# Reading a nanobody interface with a dehydrogenase E1 domain protein

The target is a bacterial protein containing a dehydrogenase E1 component domain, and the sequence here may cover just one domain. The site combines its N-terminal segment with nearby helices and loops, mixing hydrophobic and charged side chains.

Target sequence: MNLLDKKSLIDFERKVADTFNDAKIKAPIHLHGNNETQLINIFKDINHQDWVFSSWRSHYHCLLKGVPEDKLFNDIKNGKSITLIYPEYKVYTSAIVGGIIPIALGTALGLKKRKIKDSIVYLFMGGMTSETGFANEAVKYAIGHDLPIEFIIEINHKSVCTDTLPTWGLNDYSLKGSPKVRFYEYDLPWPHAGAGKRVQF

Starting nanobody (VHH) sequence: ELQLVESGGGLVQAGGSLTVSCAASGRIFRGRDLGWSRQAPGKERELVAVITYDDSIEYADTVKGRFTISRDNAKNTLYLQMNSLKPEDTAMYYCAALPYHFIEAAYWGQGTQVTVSG

Predicted structure:
């Protein structure tokens, strides 16, 4: 049995970065980095029957949910890095900002209505997405109906082109302290895209 | 807090048999690959048997043919039947619940001591 660890996660993303830098991946990629320990700890409680919903930055979520490295790497090489979907592993992602949120919420509602008590939905999103109307409505609904869903907000300290808190005039993230919502922070080591220049990793 | 509890360890003569067991919570038990590891004094922990969430089984070469892993989903209990025991099987035996193929995300029990004497 081939067991994975923190180094396996780091080596995987390094391999993807090197392949992209060699111009052998012709589609966008978004890499994880410096969040290995936080995600490993979160995934200690995420089982095979649990559902993982994520955004365009999802390579570690797929690996930690059990997607084989070779399968994942081949899909990334074939341009699927921001649209990874693995139904047999219950991992679903979307490149559309907030696009996965209603799907994750509907899945959690279905689990509750079918009385499937051993299964939980885990929904991963970034800080900017967490301040959208979709995210706030989903959290409100999930709390009010006590749905089996956890929202995990991933705060990278390397801002996108627009900082989330100044955009909304906030001192802190709106959902901080909400039931069913967890935050973790990390320092993304990769450069940001969106400056009008090709990104090297 | 503790979600895996091993029991059934003890002292056994070489050539003898022993069964160790591990009680786990239902959510941890049914949703994970389950396994047995062992650690002899001064040695690294060694994974000796795994049963996957879908009932595929693997053994380390050092125990193949002598050890049998099994589980009872109704009782949330994992078993390791150890036959033809050798002094080199002497170790602390740990139950593990693994999220699919990730050792660092495993839950571990506190262990049960198995001692094999000549």
């Amino acid at each position: 049995m081939n067991l994975l660890d923190k180094k396996s996660l780091i080596d995987f993303e390094r391999k993807v970065a090197d392949t992209f830098n060699d111009a052998k991946i012709k589609a966008p990629i978004h890499l994880h980095g410096n969040n290995e320990t936080q995600l490993i700890n979160i995934f200690k409680d995420i089982n095979h029957q649990d559902w993982v919903f994520s955004s365009w930055r999802s390579h570690y979520h797929c690996l930690l949910k059990g997607v084989p490295e070779d399968k994942l790497f081949n899909d990334i090489k074939n341009g699927k890095s921001i649209t990874l979907i693995y139904p047999e592993y219950k991992v679903y992602t979307s490149a559309i900002v907030g696009g996965i949120i209603p799907i994750a919420l509907g899945t959690a509602l279905g689990l509750k209505k079918r009385k499937i008590k051993d299964s939980i939905v885990y929904l991963f999103m970034g800080g900017m997405t967490s301040e959208t109307g979709f995210a706030n409505e989903a959290v409100k609904y999930a709390i009010g109906h006590d749905l089996p869903i956890e929202f995990i907000i991933e705060i990278n300290h390397k801002s996108v082109c627009t900082d989330t808190l100044p955009t909304w005039g906030l001192n802190d993230y709106s959902l901080k302290g909400s039931p069913k919502v967890r935050f973790y922070e990390y320092d993304l080591p990769w450069p940001h895209a969106g400056a009008g220049k090709r990104v090297q990793f | 807090e503790l979600q895996l509890v091993e029991s059934g360890g003890g002292l056994v003569q070489a050539g003898g048999s022993l069964t160790v067991s591990c009680a786990a919570s239902g959510r941890i038990f049914r949703g994970r690959d389950l396994g047995w590891s062992r650690q002899a004094p001064g040695k690294e922990r060694e994974l000796v048997a795994v049963i996957t969430y879908d009932d595929s089984i693997e053994y380390a070469d050092t125990v193949k043919g002598r050890f049998t892993i099994s589980r009872d989903n109704a009782k949330n209990t994992l078993y390791l039947q150890m036959n033809s025991l050798k002094p080199e099987d002497t170790a602390m035996y740990y139950c593990a619940a693994l999220p699919y193929h990730f050792i660092e995300a495993a839950y571990w029990g506190q262990g049960t001591q198995v001692t094999v004497s000549g």

All structures and binding effects described here come from computation rather than experiment. Residues are numbered sequentially along each chain, without an antibody numbering scheme. Each variant is made by editing the template, meaning the best binder so far, and is compared with it.

## CDR3 and the target's N-terminal region

Problem: What does A to G at position 105, in CDR3, do to the starting design?

Solution: Predicted binding is reduced, so the template stays. Alanine rests against target K44, which glycine hardly reaches. Binder E104 also loses its hydrogen bond to the target K6 backbone, perhaps because glycine loosens the loop.

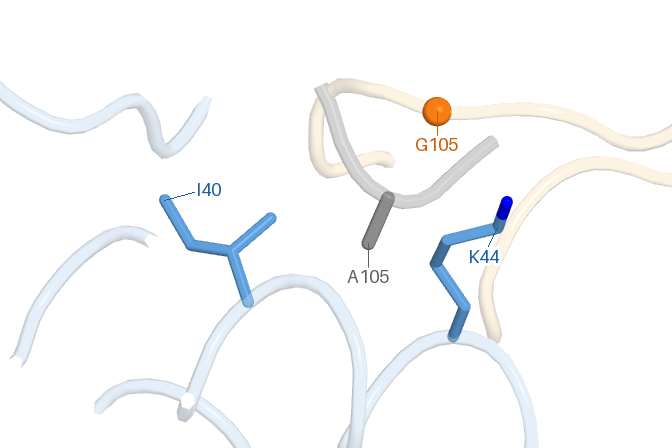
A to G at position 105 is shown near target I40 and K44, with the old side chain gray, the new one orange and target residues blue. The close-ups each come from a single predicted structure, whose polar contacts are dashed; some don't hold up in repeat predictions, and the text doesn't count them.

Problem: How does F to I at position 102 fare?

Solution: The variant is predicted to bind worse. Phenylalanine nestles among target L4, D5, L9, L63 and L64. The isoleucine variant cannot be placed reliably, but its smaller, branched side chain probably fills this leucine-rich patch less well.

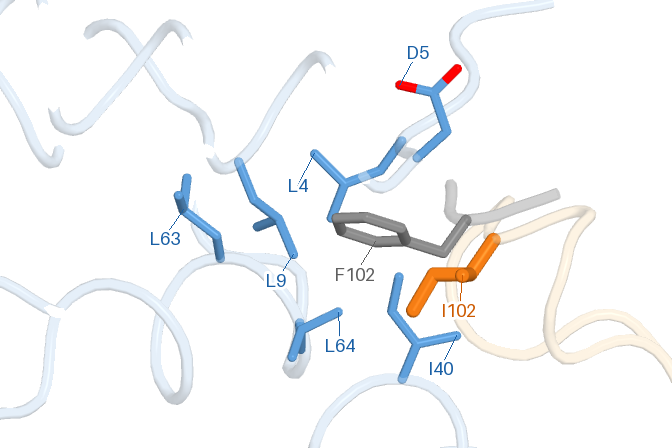
F to I at position 102 is shown with target L4, L9, L63 and L64.

Problem: What follows from H to Q at position 101?

Solution: Predicted binding is essentially unchanged, and histidine stays. Both residues form a backbone-to-backbone hydrogen bond with target L4, a contact that needs no particular side chain.

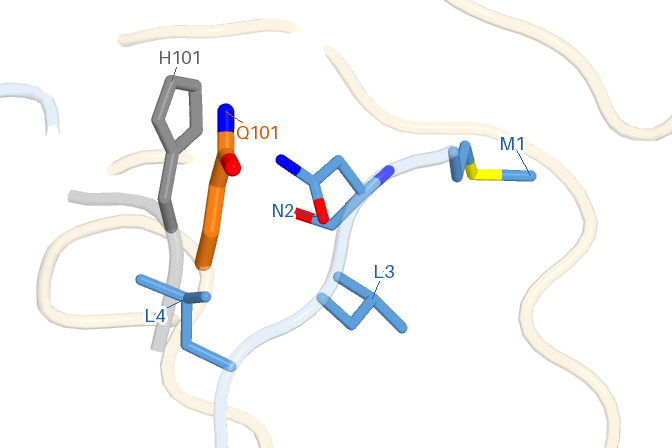
H to Q at position 101 appears beside target M1 through L4.

Problem: What is the effect of E to I at position 104?

Solution: Predicted binding is much weaker. Although glutamate lies near the like charge of target D5, it sits against D5 and K6 and hydrogen-bonds to the K6 backbone. Isoleucine yields no dependable binding arrangement, suggesting that the polar contact outweighs any repulsion.

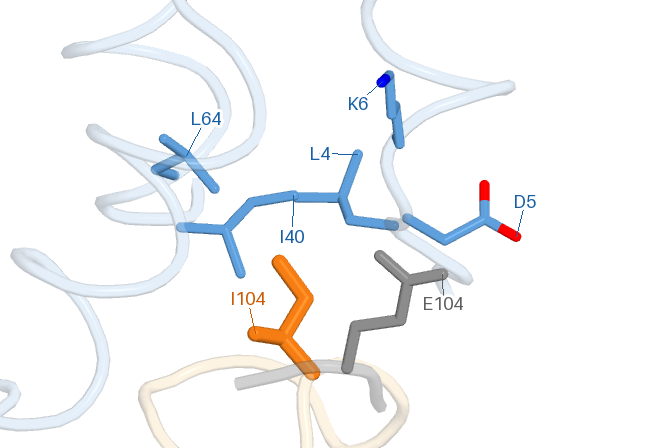
E to I at position 104 is shown with target D5, K6 and I40.

Problem: How do I to Y at position 103 and A to G at position 105 perform together?

Solution: The calculation disfavors the pair. Tyrosine preserves isoleucine's contact with target L3 and its backbone hydrogen bond to L4, while glycine only grazes target I40 and K44. The glycine edit is unfavorable alone and may explain the result, leaving tyrosine's own effect unknown.

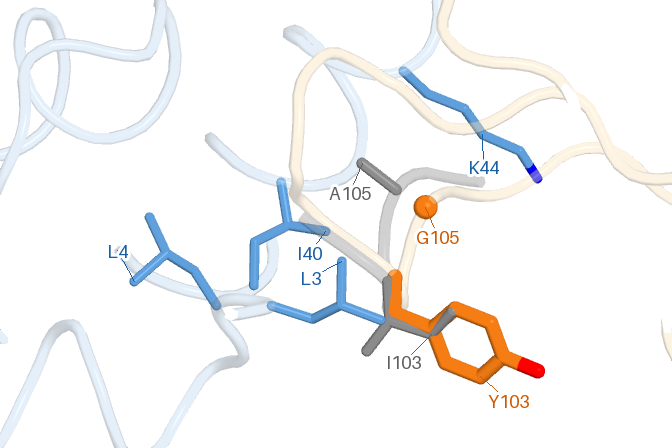
I to Y at position 103 and A to G at position 105 appear with target L3, L4, I40 and K44.

## Polar and aromatic side chains in CDR1 and CDR3

Problem: In CDR1, what does R to Y at position 27 do?

Solution: It is predicted to diminish binding sharply. R27 forms a salt bridge with target D50, hydrogen-bonds to the D45 and D118 backbones and lies against I120, while its own backbone bonds to N47. The variant has no trustworthy placement, plausibly because neutral tyrosine cannot reproduce this charged network.

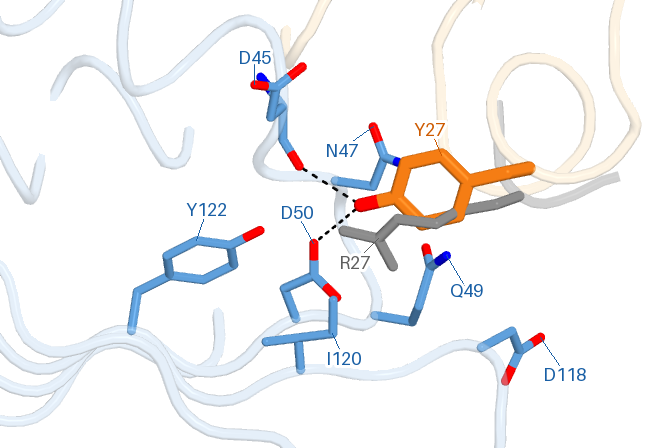
R to Y at position 27 is shown with target D45, N47, D50, D118 and I120.

Problem: In CDR3, how does H to R at position 101 fare?

Solution: Predicted binding is improved, and this variant becomes the template. Arginine keeps the backbone bond to target L4 and adds contact with N2 and L3, probably through its longer reach. A new hydrogen bond from binder Y53 to target H48 may also help.

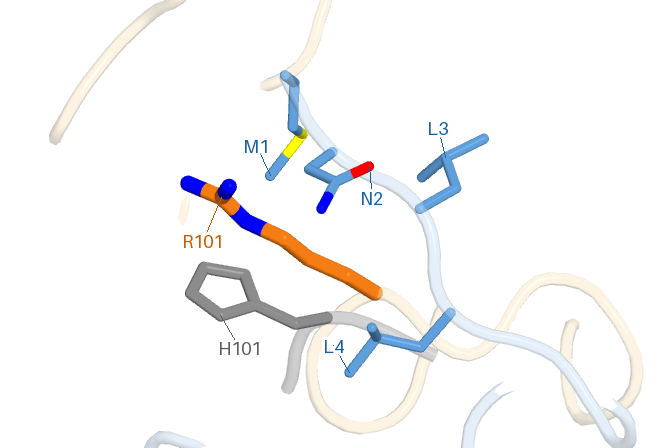
H to R at position 101 appears beside target M1 through L4.

Problem: With R101 in place, what comes of E to S at position 104?

Solution: Predicted binding is weaker. Serine merely brushes target D5, K6 and I40. It removes the like charge near D5 but seems too short to maintain glutamate's hydrogen bond to the K6 backbone.

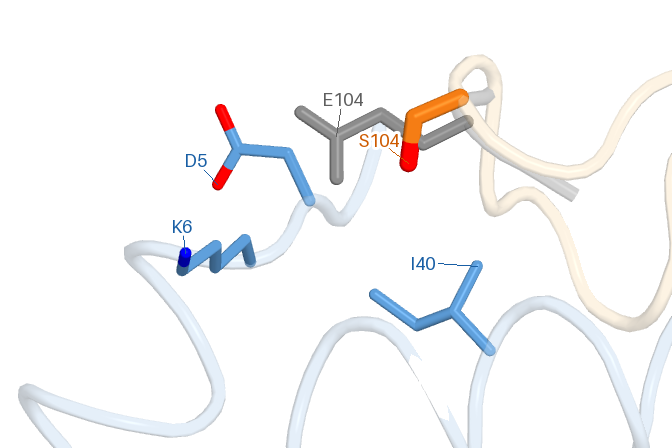
E to S at position 104 is shown with target D5, K6 and I40.

Problem: What does Y to D at position 100, also in CDR3, do?

Solution: This variant is predicted to bind worse. Tyrosine lies against target L4 and G66, whereas aspartate touches K65 and G66 and hydrogen-bonds to H48. The new bond may not repay the cost of partly burying a charge.

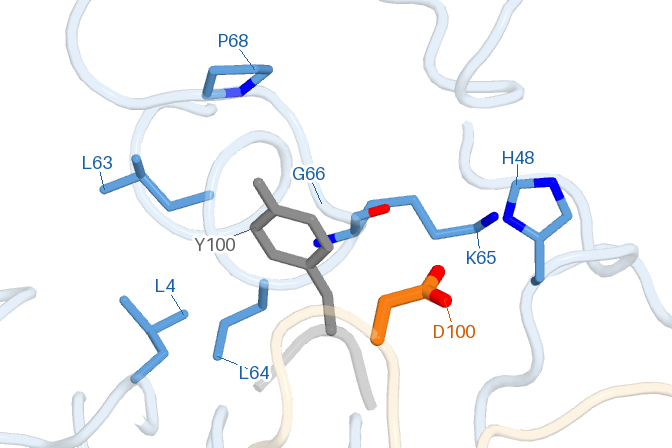
Y to D at position 100 appears with target L4, H48, K65 and G66.

Problem: How does R to T at position 27 compare with the template?

Solution: Predicted binding is reduced. Short, neutral threonine makes no lasting target contact, giving up the salt bridge to D50 and the surrounding hydrogen bonds. The bond between binder Y53 and target H48 disappears too.

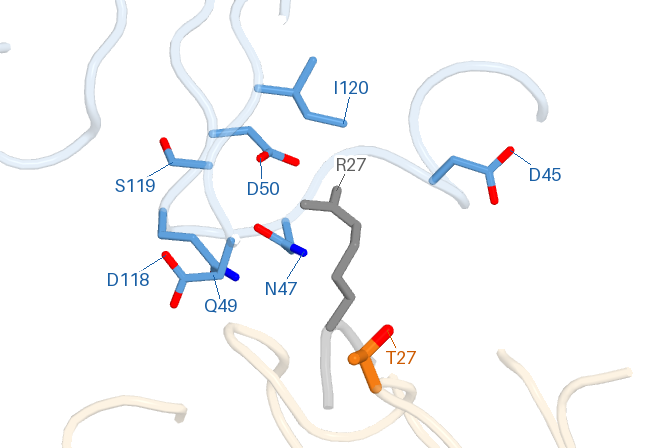
R to T at position 27 is shown with target D45, N47, D50 and D118.

Problem: What is the effect of R to K at position 32, in CDR1?

Solution: The calculation disfavors it. Like arginine, lysine contacts target N47 and hydrogen-bonds to it and to the K44 backbone, so local contacts do not explain the result. Packing shifts elsewhere, with binder F102, for example, exchanging target L9 for I40.

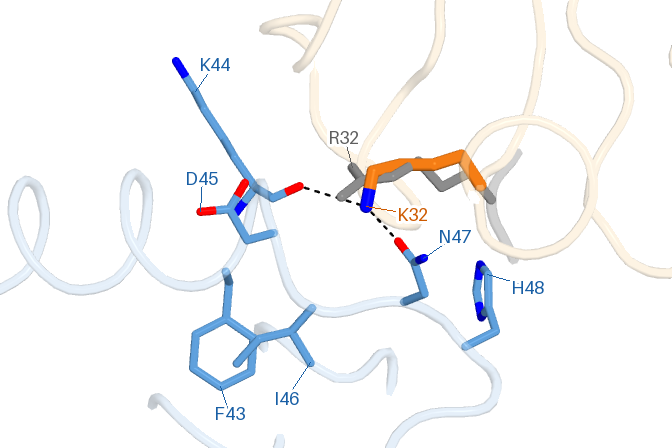
R to K at position 32 appears with target F43 through H48.

Problem: What happens when CDR3 receives both Y to G at position 100 and E to D at position 104?

Solution: The pair is predicted to boost binding, and both edits enter the template. Glycine only skims target L4, L64 and G66. Aspartate stays near target D5, keeps the K6 backbone bond and packs against I40 instead of K6. Removing the ring might let the loop settle, but neither edit can be credited separately.

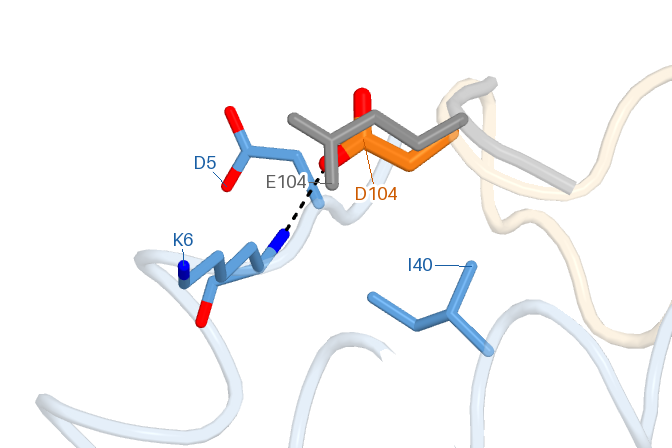
E to D at position 104 is shown with target D5, K6 and I40.

## CDR1 and CDR2 around the target's H48 loop

Problem: In CDR2, how does Y to N at position 53 fare?

Solution: Predicted binding is greatly reduced. Tyrosine leans against target H48, and the asparagine variant gives no reliable model of the complex. A small amide probably cannot replace the broad surface that a ring offers histidine.

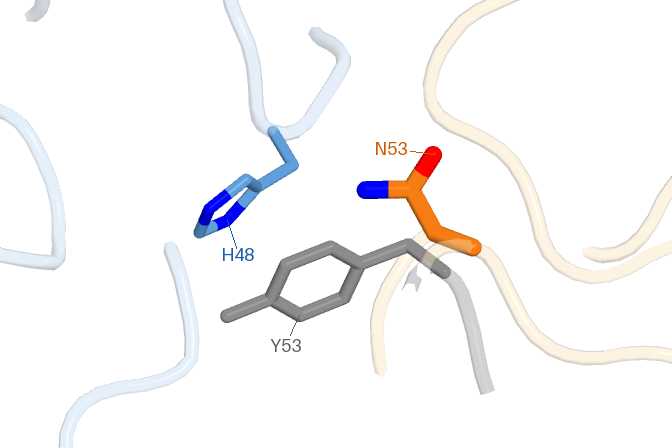
Y to N at position 53 appears beside target H48.

Problem: What does G to A at position 31, in CDR1, do?

Solution: It is predicted to diminish binding. Alanine retains the backbone bond with target H48 and adds contact with N47 and Q49, but binder R27 loses its backbone bond to N47. The extra methyl group may nudge CDR1 out of position.

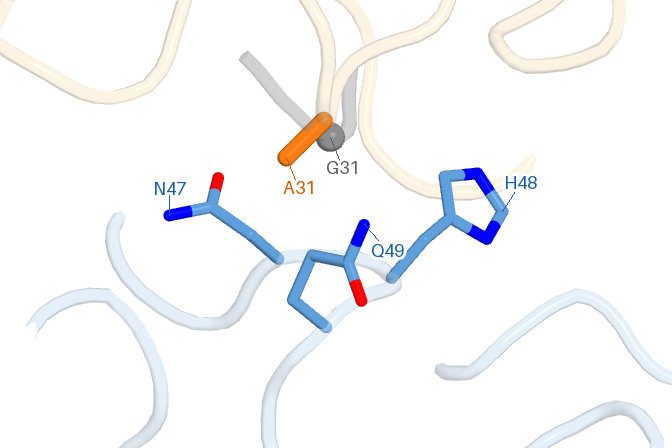
G to A at position 31 is shown with target N47, H48 and Q49.

Problem: Now that the template carries G100, R101 and D104, how does R to Y at position 27 fare?

Solution: Predicted binding is again far weaker. Arginine engages target N47, D50 and D118, while tyrosine finds no stable partner. The altered CDR3 apparently cannot compensate for that loss.

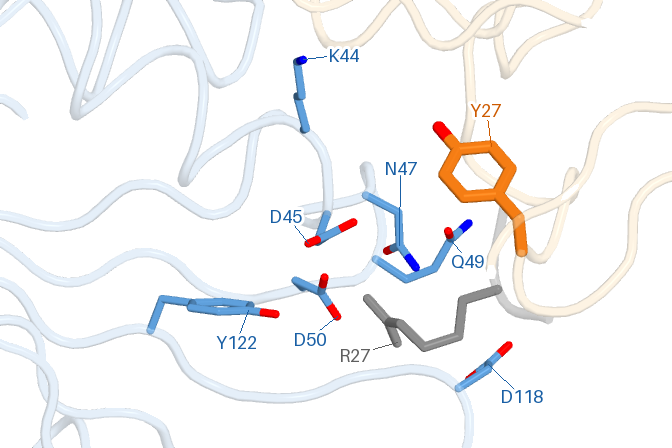
R to Y at position 27 appears with target N47, D50 and D118.

## CDR3 between the H48 loop and the leucine patch

Problem: What is the effect of P to L at position 99?

Solution: Predicted binding is stronger, and L99 joins the template. Proline makes only glancing contact, whereas leucine fits against target I46, N47, H48 and K65. Binder R32 gains hydrogen bonds to the target F43 and I46 backbones, and binder D33 gains one to H48. Leucine seems to fill spare room, outweighing a few contacts lost elsewhere.

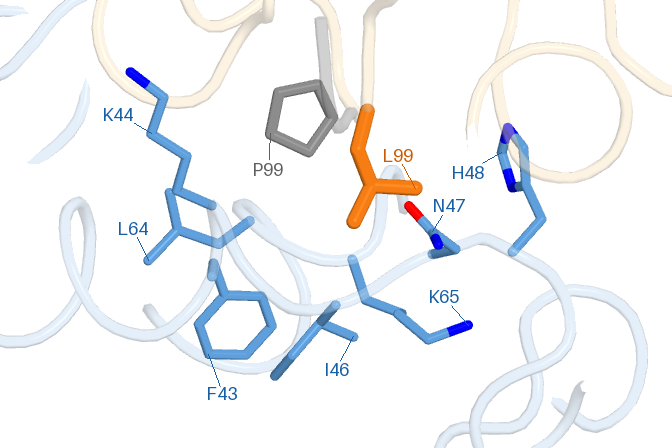
P to L at position 99 is shown with target I46, N47, H48 and K65.

Problem: What follows from L to V at position 99?

Solution: Predicted binding is about the same, so leucine stays. Valine loses contact with target I46 but still meets N47, H48 and K65, and its backbone hydrogen-bonds to H48. Either aliphatic side chain appears to suit this space.

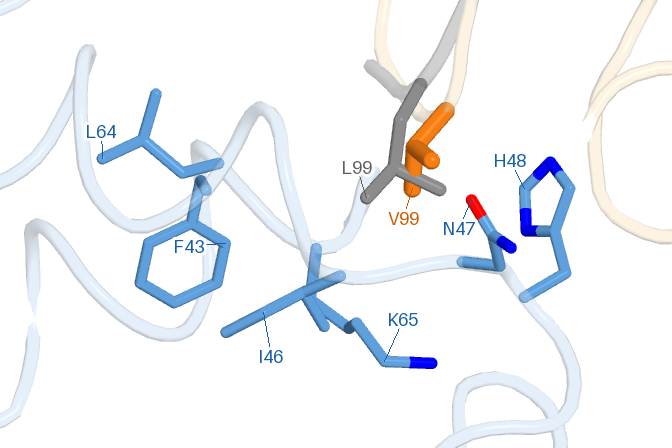
L to V at position 99 appears with target I46, N47, H48 and K65.

Problem: On the template containing L99, what does F to I at position 102 do?

Solution: The variant is predicted to bind much worse. Isoleucine reaches target L4 and L64 but loses phenylalanine's contacts with D5, L9 and L63. This suggests that the patch needs size and shape as well as hydrophobicity.

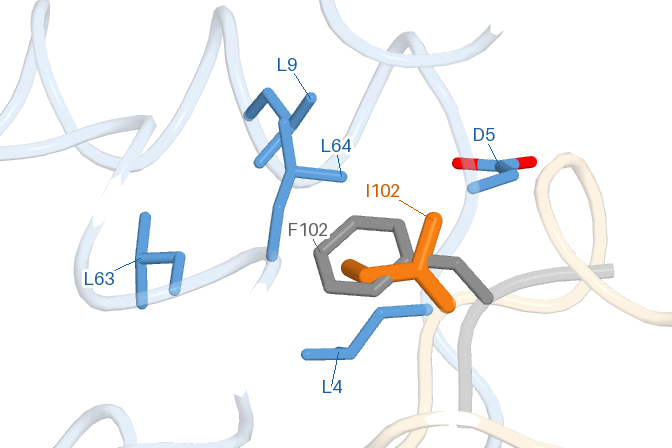
F to I at position 102 is shown with target L4, D5, L9, L63 and L64.

## The whole interface

The best design carries P to L at position 99, Y to G at position 100, H to R at position 101 and E to D at position 104, all in CDR3. Its predicted binding is far stronger than that of the starting design, and its interface is modelled with confidence.

Final nanobody sequence: ELQLVESGGGLVQAGGSLTVSCAASGRIFRGRDLGWSRQAPGKERELVAVITYDDSIEYADTVKGRFTISRDNAKNTLYLQMNSLKPEDTAMYYCAALLGRFIDAAYWGQGTQVTVSG

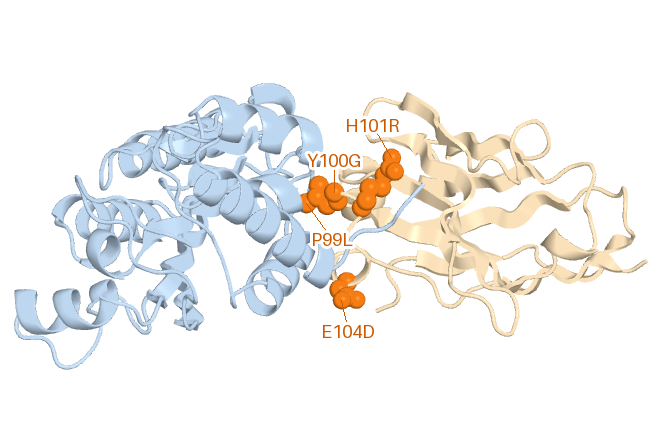
The final complex shows the target in pale blue and the binder in pale orange, with side chains that differ from the start as orange spheres.

The predictions favor a binder that engages both a hydrophobic and a polar region of this target. On the hydrophobic side, the large ring of binder F102 fills the leucine patch, flanked by backbone hydrogen bonds from positions 101 and 103 to target L4. Arginine is preferred at 101, although its added packing does not persist in the final model.

On the polar side, the calculation favors arginine at binder position 27 for target D50 and the D118 backbone, and arginine at 32 for the backbone around target K44. Near target H48, it prefers glycine at binder position 31, tyrosine's ring at 53, and leucine or valine at 99. An acidic residue suits position 104, with aspartate favored in combination with G100, though neither keeps a firm contact in the final model.

The predictions argue against replacing R27 with a neutral residue, trading the rings at 53 or 102 for smaller side chains, or putting isoleucine or serine at 104. They also disfavor aspartate at 100, and even the seemingly mild choices of alanine at 31, lysine at 32 and glycine at 105.